# Designing a minibinder against an alpha amylase domain

The target was the C-terminal all-beta domain of alpha amylase from Corynebacterium.

Target sequence: MEGWGNEWHHGIKRLVRDLNVVYKQHPALWSQDFTQDGFQWVKADDANNNMLGYVRYGKDGSALLAVCNFSGSSVPNYDLWVPRDGEWELVLNTDDAVYQGAGNDLPHHVRSENNHLHLHLPANSVQWYAFRG

Starting binder sequence: DRERRRRRAVRRFIRRVIRIIREFRRTGDEEALEEGINEAKEDFERDFGDPRLARLYVPPILAMAPLLLRQ

Computed backbone of the complex, before any changes:
Amino acid sequence: MEGWGNEWHHGIKRLVRDLNVVYKQHPALWSQDFTQDGFQWVKADDANNNMLGYVRYGKDGSALLAVCNFSGSSVPNYDLWVPRDGEWELVLNTDDAVYQGAGNDLPHHVRSENNHLHLHLPANSVQWYAFRG
Amino acid sequence: DRERRRRRAVRRFIRRVIRIIREFRRTGDEEALEEGINEAKEDFERDFGDPRLARLYVPPILAMAPLLLRQ
Repeated sequence: MEGWGNEWHHGIKRLVRDLNVVYKQHPALWSQDFTQDGFQWVKADDANNNMLGYVRYGKDGSALLAVCNFSGSSVPNYDLWVPRDGEWELVLNTDDAVYQGAGNDLPHHVRSENNHLHLHLPANSVQWYAFRG
Repeated sequence: DRERRRRRAVRRFIRRVIRIIREFRRTGDEEALEEGINEAKEDFERDFGDPRLARLYVPPILAMAPLLLRQ
């Protein structure tokens, strides 16, 4: 417990710092916080599947996708509707081993076509994907 | 009952995280952000009643901040 507690605290401290860094780097997360133009649900059903997904939009035209899996089950090929086709880059992953996650190996770049994106969603995790075009 | 206790603990943690992030946006105070989150997670683990299970909730809730701020 004590050794696990220390590493977990370090992992959460690192996560808070990295969230702040990524937050500052992505205007989509802050430039339109309080407007309808800055936010879009892509998956809002959390009662049956414990999944959430949304896109934030910046005034600069940027987009950032956040996908949450609150279930205890990993989903290796989740089919998600997304508002844009093109490349999405993984910019934050709470499942990363540095945050004391399970450390599943996720692609750093994924591509949507016909408004669908196929993602590996580790159990009890959130990923942020920045749209790159 | 245990389920009600856990739901209350989760709601309190989410609301507290939202408040801490809003304050950080106003002030830019990174130390207050880190300290506030650390205190909130410790309180959450205690309130939840199962620390190992509670810890599974913490990273995804912290990373949901943009969603939580829109609600």

All structures and binding outcomes here came from a model's predictions and scoring, not from laboratory measurements.

## Trial 1

The binder substitutions Y to D at position 57 and A to G at 63 made binding less likely, by the model. In helix 3, Y57 had grazed target F70, while A63 had packed against target V126 and hydrogen-bonded through its backbone to W128. Glycine may have weakened both helix and packing, but the variant had no reliable pose. The starting design remained the parent sequence, the best so far.

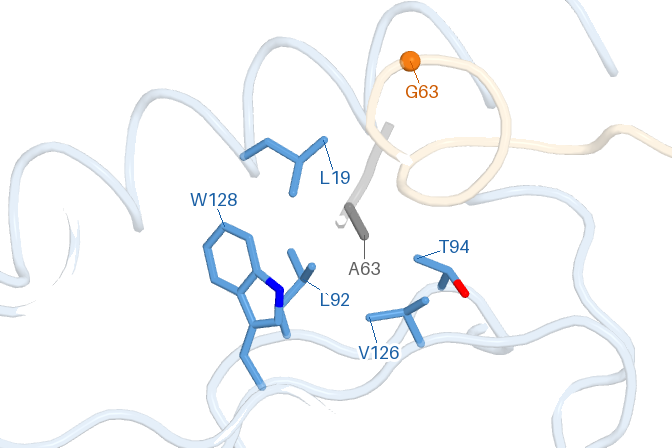
A to G at 63, overlaid on the parent's pose near target V126 and W128, with the old side chain gray, the new orange and target residues blue. Only one of the repeated predictions is pictured each time, with dashes for its possible hydrogen bonds; the discussion ignores those that don't recur across predictions.

## Trial 2

R to M at position 25 with K to F at 41 left the score essentially level, and the parent sequence stayed. M25, in helix 1, lost arginine's hydrogen bond to target Y23 and salt bridge to D33. F41, in helix 2, packed on target H9 as well as W8. Loss and gain may have cancelled.

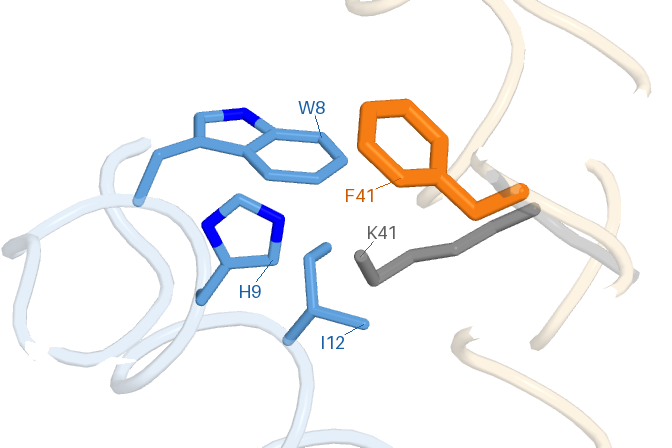
K to F at 41, beside target W8, H9 and I12.

## Trial 3

R to Y at position 25, K to W at 41, P to T at 60 and P to S at 66 were together inferior by the score, and were dropped. Binder P60 had rested against target F70, N124 and S125, while P66 had only brushed R56. With no dependable pose, the cause remained unclear.

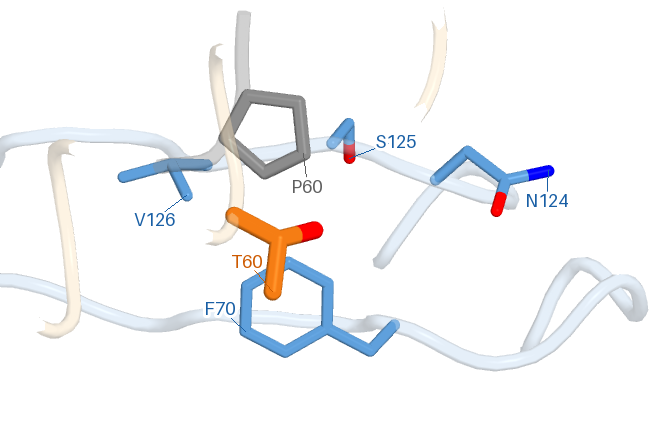
P to T at 60, overlaid on the parent's pose near target F70, N124 and S125.

## Trial 4

With A to R at position 63 and R to W at 70, the model judged binding less likely and could not place the binder confidently. The binder's loop residue R70 had packed on target D33, F39 and R56. Tryptophan removed a positive charge near that aspartate, while arginine may have crowded alanine's site. Neither was kept.

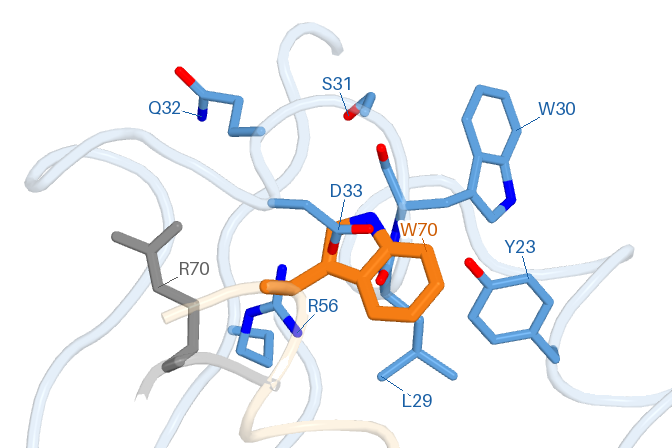
R to W at 70, overlaid on the parent's pose near target D33 and R56.

## Trial 5

R to A at position 55 and V to S at 58 scored as inferior and were discarded. Both original helix 3 residues had packed on target W8. Shrinking both, and making one polar, may have left that ring poorly covered, though the new pose was uncertain.

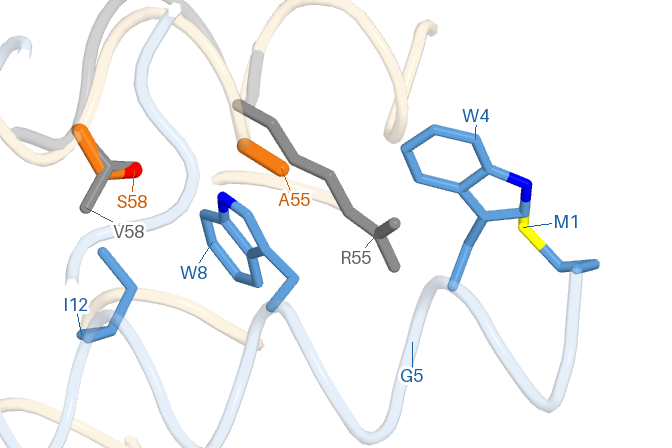
R to A at 55 and V to S at 58, overlaid on the parent's pose near target W8 and I12.

## Trial 6

I to W at position 37, E to Y at 45 and L to I at 62 lowered the modelled likelihood of binding, so the parent sequence stood. Only L62 had made substantial contact, with target I12 and L15. Isoleucine branches nearer the backbone and might have fitted differently, but no trustworthy pose emerged to separate this from the added aromatics.

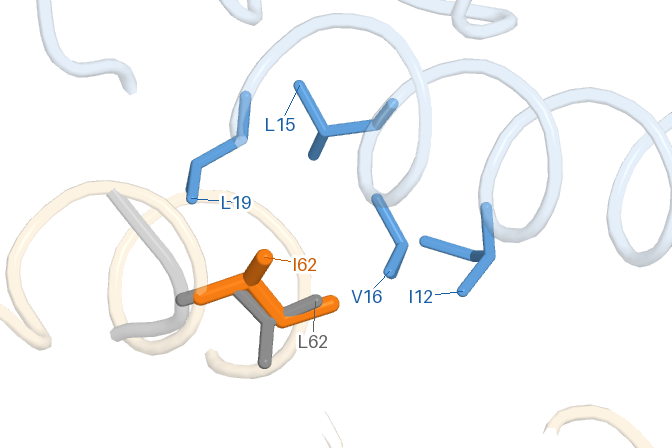
L to I at 62, beside target I12, L15 and V16.

## Trial 7

A to H at position 63 plus R to Q at 70 was inferior by the score and was set aside. Again the variant added bulk where alanine had met target V126, removed a charge near target D33, and lacked a convincing pose. Either substitution could have been responsible.

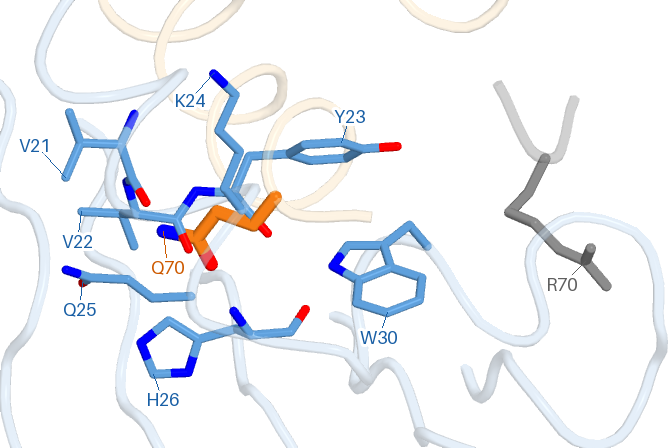
R to Q at 70, overlaid on the parent's pose near target Y23, K24 and W30.

## Trial 8

L to F at position 56, A to Q at 63 and L to I at 67 made a variant less likely to bind, by the model. The original residues had packed on target N124, V126 and Y54, respectively. Glutamine put a longer, polar group at a nonpolar contact, a possible cost that the unresolved pose could not confirm. The parent sequence was retained.

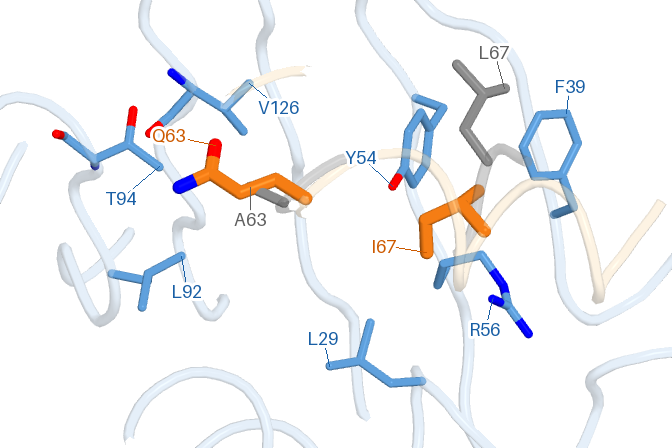
L to I at 67 and A to Q at 63, overlaid on the parent's pose near target Y54 and V126.

## Trial 9

E to D at position 30, N to S at 38, I to L at 61 and L to R at 67 proved inferior by the score and were abandoned. The first two sites had made little contact, whereas I61 had packed on target F70 and L67 on Y54. Burying arginine's charge there might have been costly, although the binder's placement was uncertain.

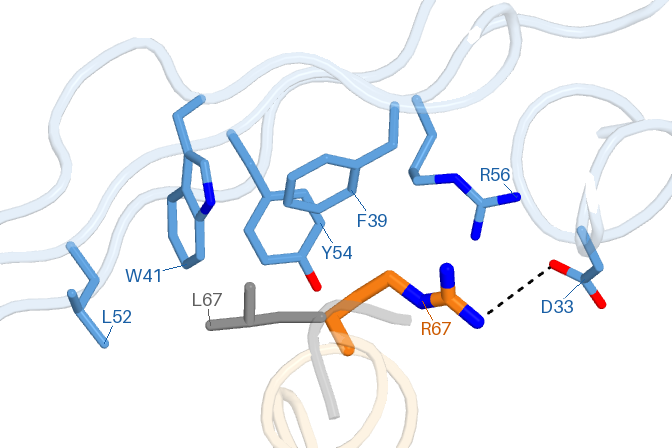
L to R at 67, beside target F39, Y54 and R56.

## Trial 10

Combining R to A at position 55, L to R at 56, P to A at 60 and L to A at 67 made predicted binding less likely. These helix 3 residues had collectively touched target W8, N124, F70, S125 and Y54. Trimming several at once plausibly removed too much packing. No firm pose resulted, and nothing was carried forward.

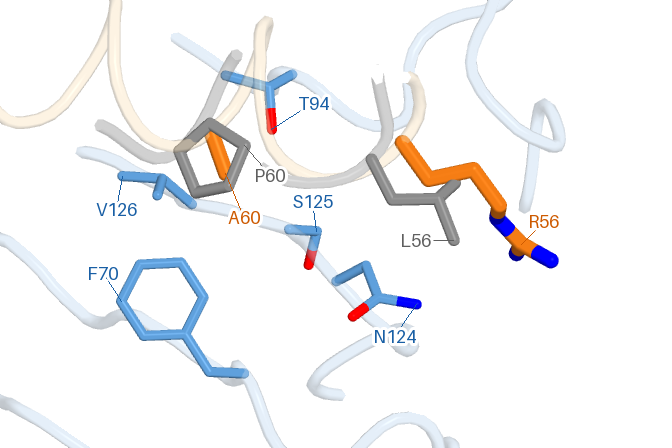
P to A at 60 and L to R at 56, beside target F70, N124 and S125.

## Trial 11

E to D at position 30, E to N at 45 and A to K at 63 gave an inferior score, leaving the parent sequence in place. The two glutamates had scarcely engaged the target, and the variant could not be placed reliably. Every replacement of binder A63 had now fared worse, suggesting a snug, alanine-sized site, although none was tested alone.

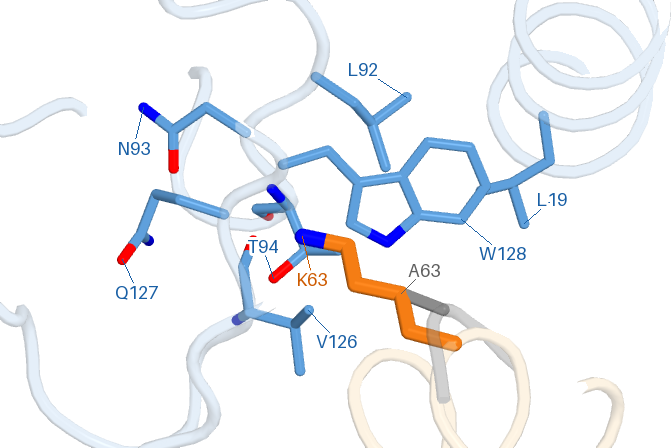
A to K at 63, overlaid on the parent's pose near target L92, V126 and W128.

## Trial 12

R to A at position 25, E to N at 42 and Y to M at 57 were less likely to give binding, by the model, and were rejected. Alanine could not reproduce arginine's polar contacts with target Y23 and D33. However, methionine had lost those without a net penalty in trial 2, so this loss alone did not explain the result, and the pose was unreliable.

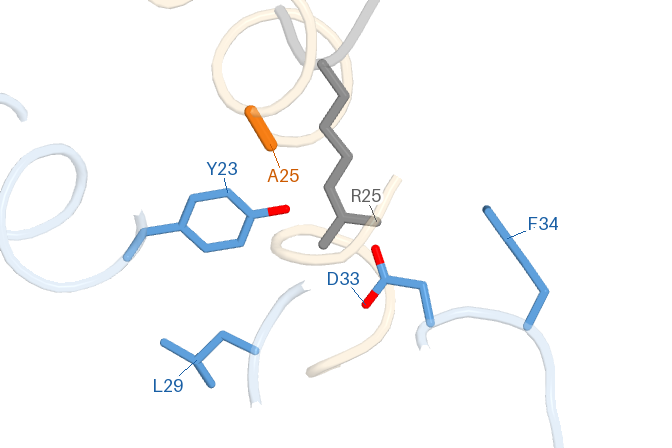
R to A at 25, overlaid on the parent's pose near target Y23 and D33.

## Trial 13

For E to G at position 34, V to L at 58 and P to W at 60, the score was inferior, and the parent sequence held. Binder E34 had merely skimmed target K13. Glycine may have loosened helix 2, or the larger residues may have crowded target W8 and F70. The model settled on no clear pose.

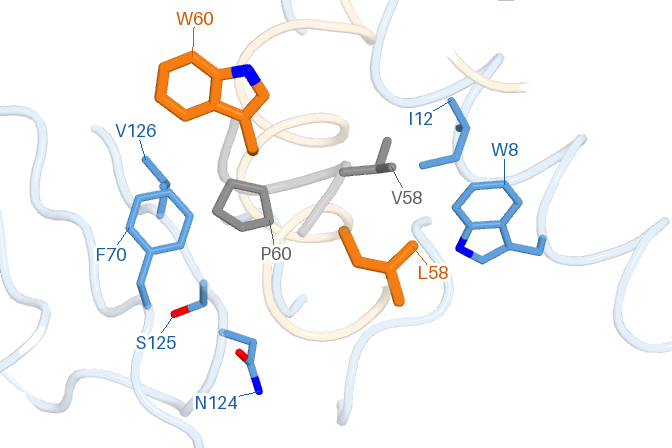
P to W at 60 and V to L at 58, overlaid on the parent's pose near target W8 and F70.

## Trial 14

K to F at position 41 with R to E at 52 made binding more likely, by the model, and gave the new parent sequence. F41 packed on target W8, as lysine had, but offered an aromatic face. E52 lightly touched target W4, where arginine had made no steady contact, and binder L68 gained a backbone hydrogen bond to target Y54. Since F41 had also appeared in the level trial 2, its partner substitution probably mattered.

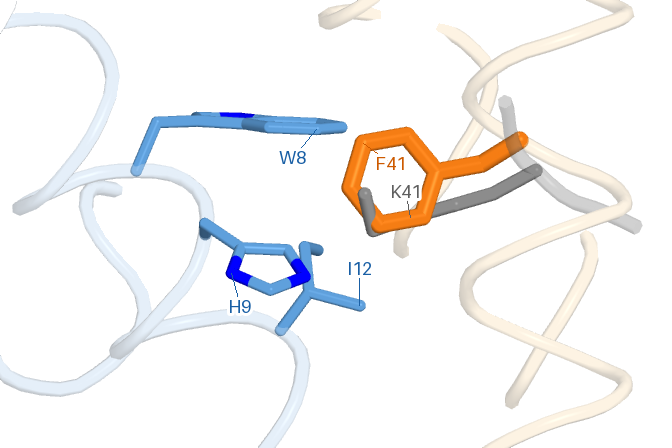
K to F at 41, beside target W8, H9 and I12.

## Trial 15

I to L at position 18, Y to K at 57 and P to F at 66 were superior by the score, and all were carried forward. Position 18 stayed clear of the target. K57, replacing a tyrosine without steady contacts, hydrogen-bonded to target N124 and the backbone of F70. F66 packed among target L19, N20, Y23 and W128, whereas proline had only grazed R56. A flexible hydrogen-bond donor and a broad hydrophobic ring both seemed suited to their sites, though their contributions were not separated.

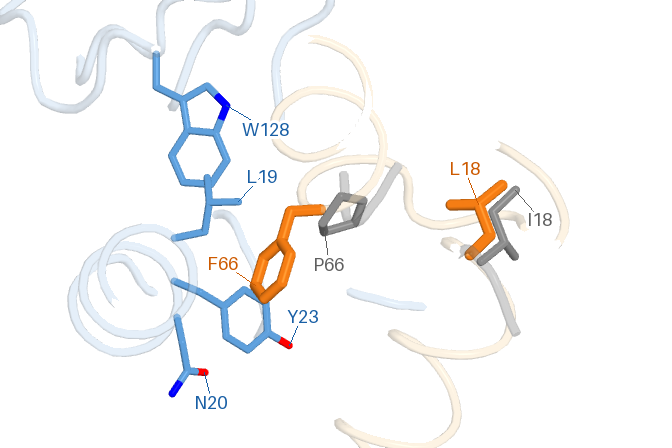
P to F at 66 and I to L at 18, with target L19, N20, Y23 and W128.

## Trial 16

R to Q at position 25, P to A at 59 and P to V at 60 were inferior by the score and were not adopted. Q25 traded packing on target Y23 for a hydrogen bond. A59 only brushed target I12 and T94, where proline had packed, while V60 kept proline's partners. Binder M64 and L68 also lost packing on target F70 and F39, respectively. Those losses may have outweighed the new contacts elsewhere.

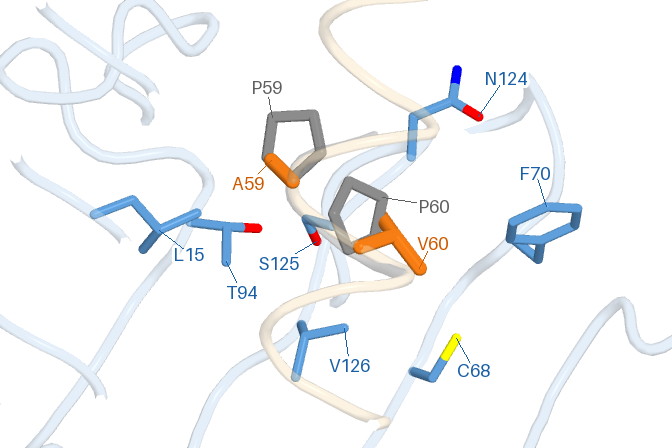
P to V at 60 and P to A at 59, beside target F70, T94 and V126.

## Trial 17

V to I at position 10, N to E at 38, P to V at 60 and L to I at 67 raised the modelled likelihood of binding, yielding a new parent sequence. I10 and E38 only skimmed target F70 and W4. V60 retained target F70, N124, S125 and V126. I67 kept leucine's packing on target L29, Y54, A66 and W128, exchanging L64 for R56. Binder V58 gained target I12 and M64 gained V126, but A63 and M64 lost backbone hydrogen bonds. The contacts did not clearly explain the improvement. V60 and I67 had each appeared in inferior variants, so context evidently mattered.

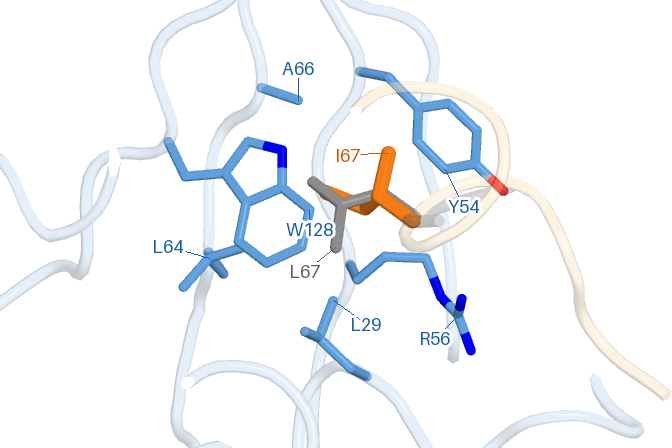
L to I at 67, among target L29, Y54, R56 and W128.

## Trial 18

With F to R at position 24, R to A at 55 and P to A at 59, the design was superior by the score, and all were kept. R24 replaced packing on target N20 with a hydrogen bond, despite the nearby positive charge of target K24. A55 still packed on target W8, and A59 on T94. Binder E52 gained packing on target W8, and E45 a hydrogen bond to H9. A55 and A59 had both featured in inferior variants, suggesting that their value depended on the surrounding residues.

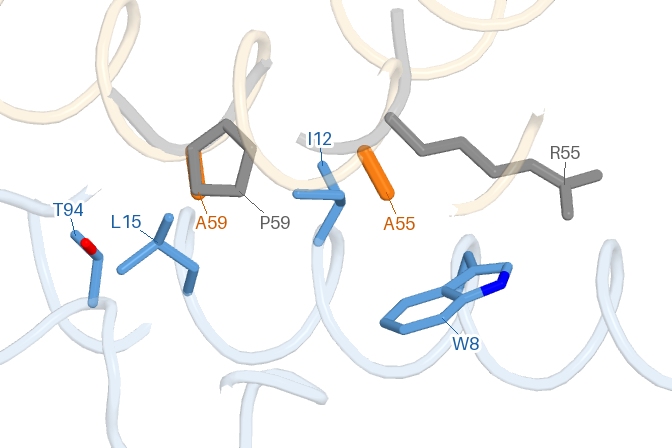
P to A at 59 and R to A at 55, beside target W8, I12 and T94.

## What the predictions favored

Trial 18 gave the best design, far more likely to bind than the start, by the model, and with a confidently predicted interface.

Final binder sequence: DRERRRRRAIRRFIRRVLRIIRERRRTGDEEALEEGIEEAFEDFERDFGDPELAALKVAVILAMAFILLRQ

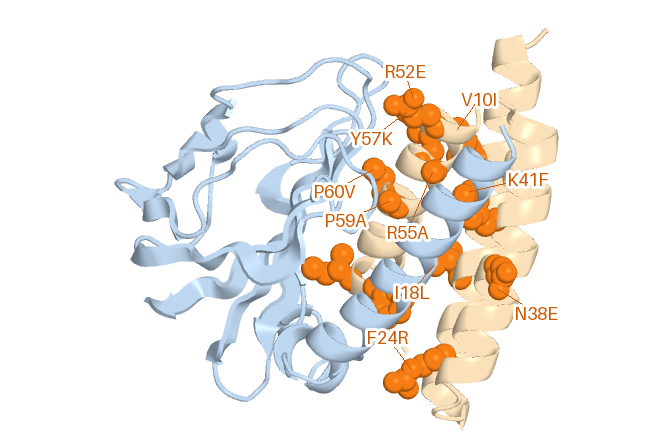
The final complex, with the target pale blue, the binder pale orange and side chains that differ from the start as orange spheres.

The predictions favored a hydrophobic helix 3 laid along the target's strands. Binder V60 and I61 covered target F70, small A63 met V126, M64 reached L52 and C68, and I67 and L68 packed on W128 and Y54, respectively. Against the target's helices, they favored aromatic rings at binder positions 41 and 66, the first beside target W8, H9 and I12, the second among L19, Y23 and W128.

Polar side chains completed the modelled interface. Binder K57 hydrogen-bonded to target N124, R24 to N20 and E45 to H9, while E30 and E34 formed salt bridges with target K24 and R17. Binder R25 and R70 lay against target Y23 and D33, and no variant replacing either arginine came out ahead.

Because substitutions always came in groups, the cautions are inferences. The predictions argued against replacing binder A63, putting tryptophan at 60 or a charge at 67, and trimming several helix 3 contacts at once without compensating packing.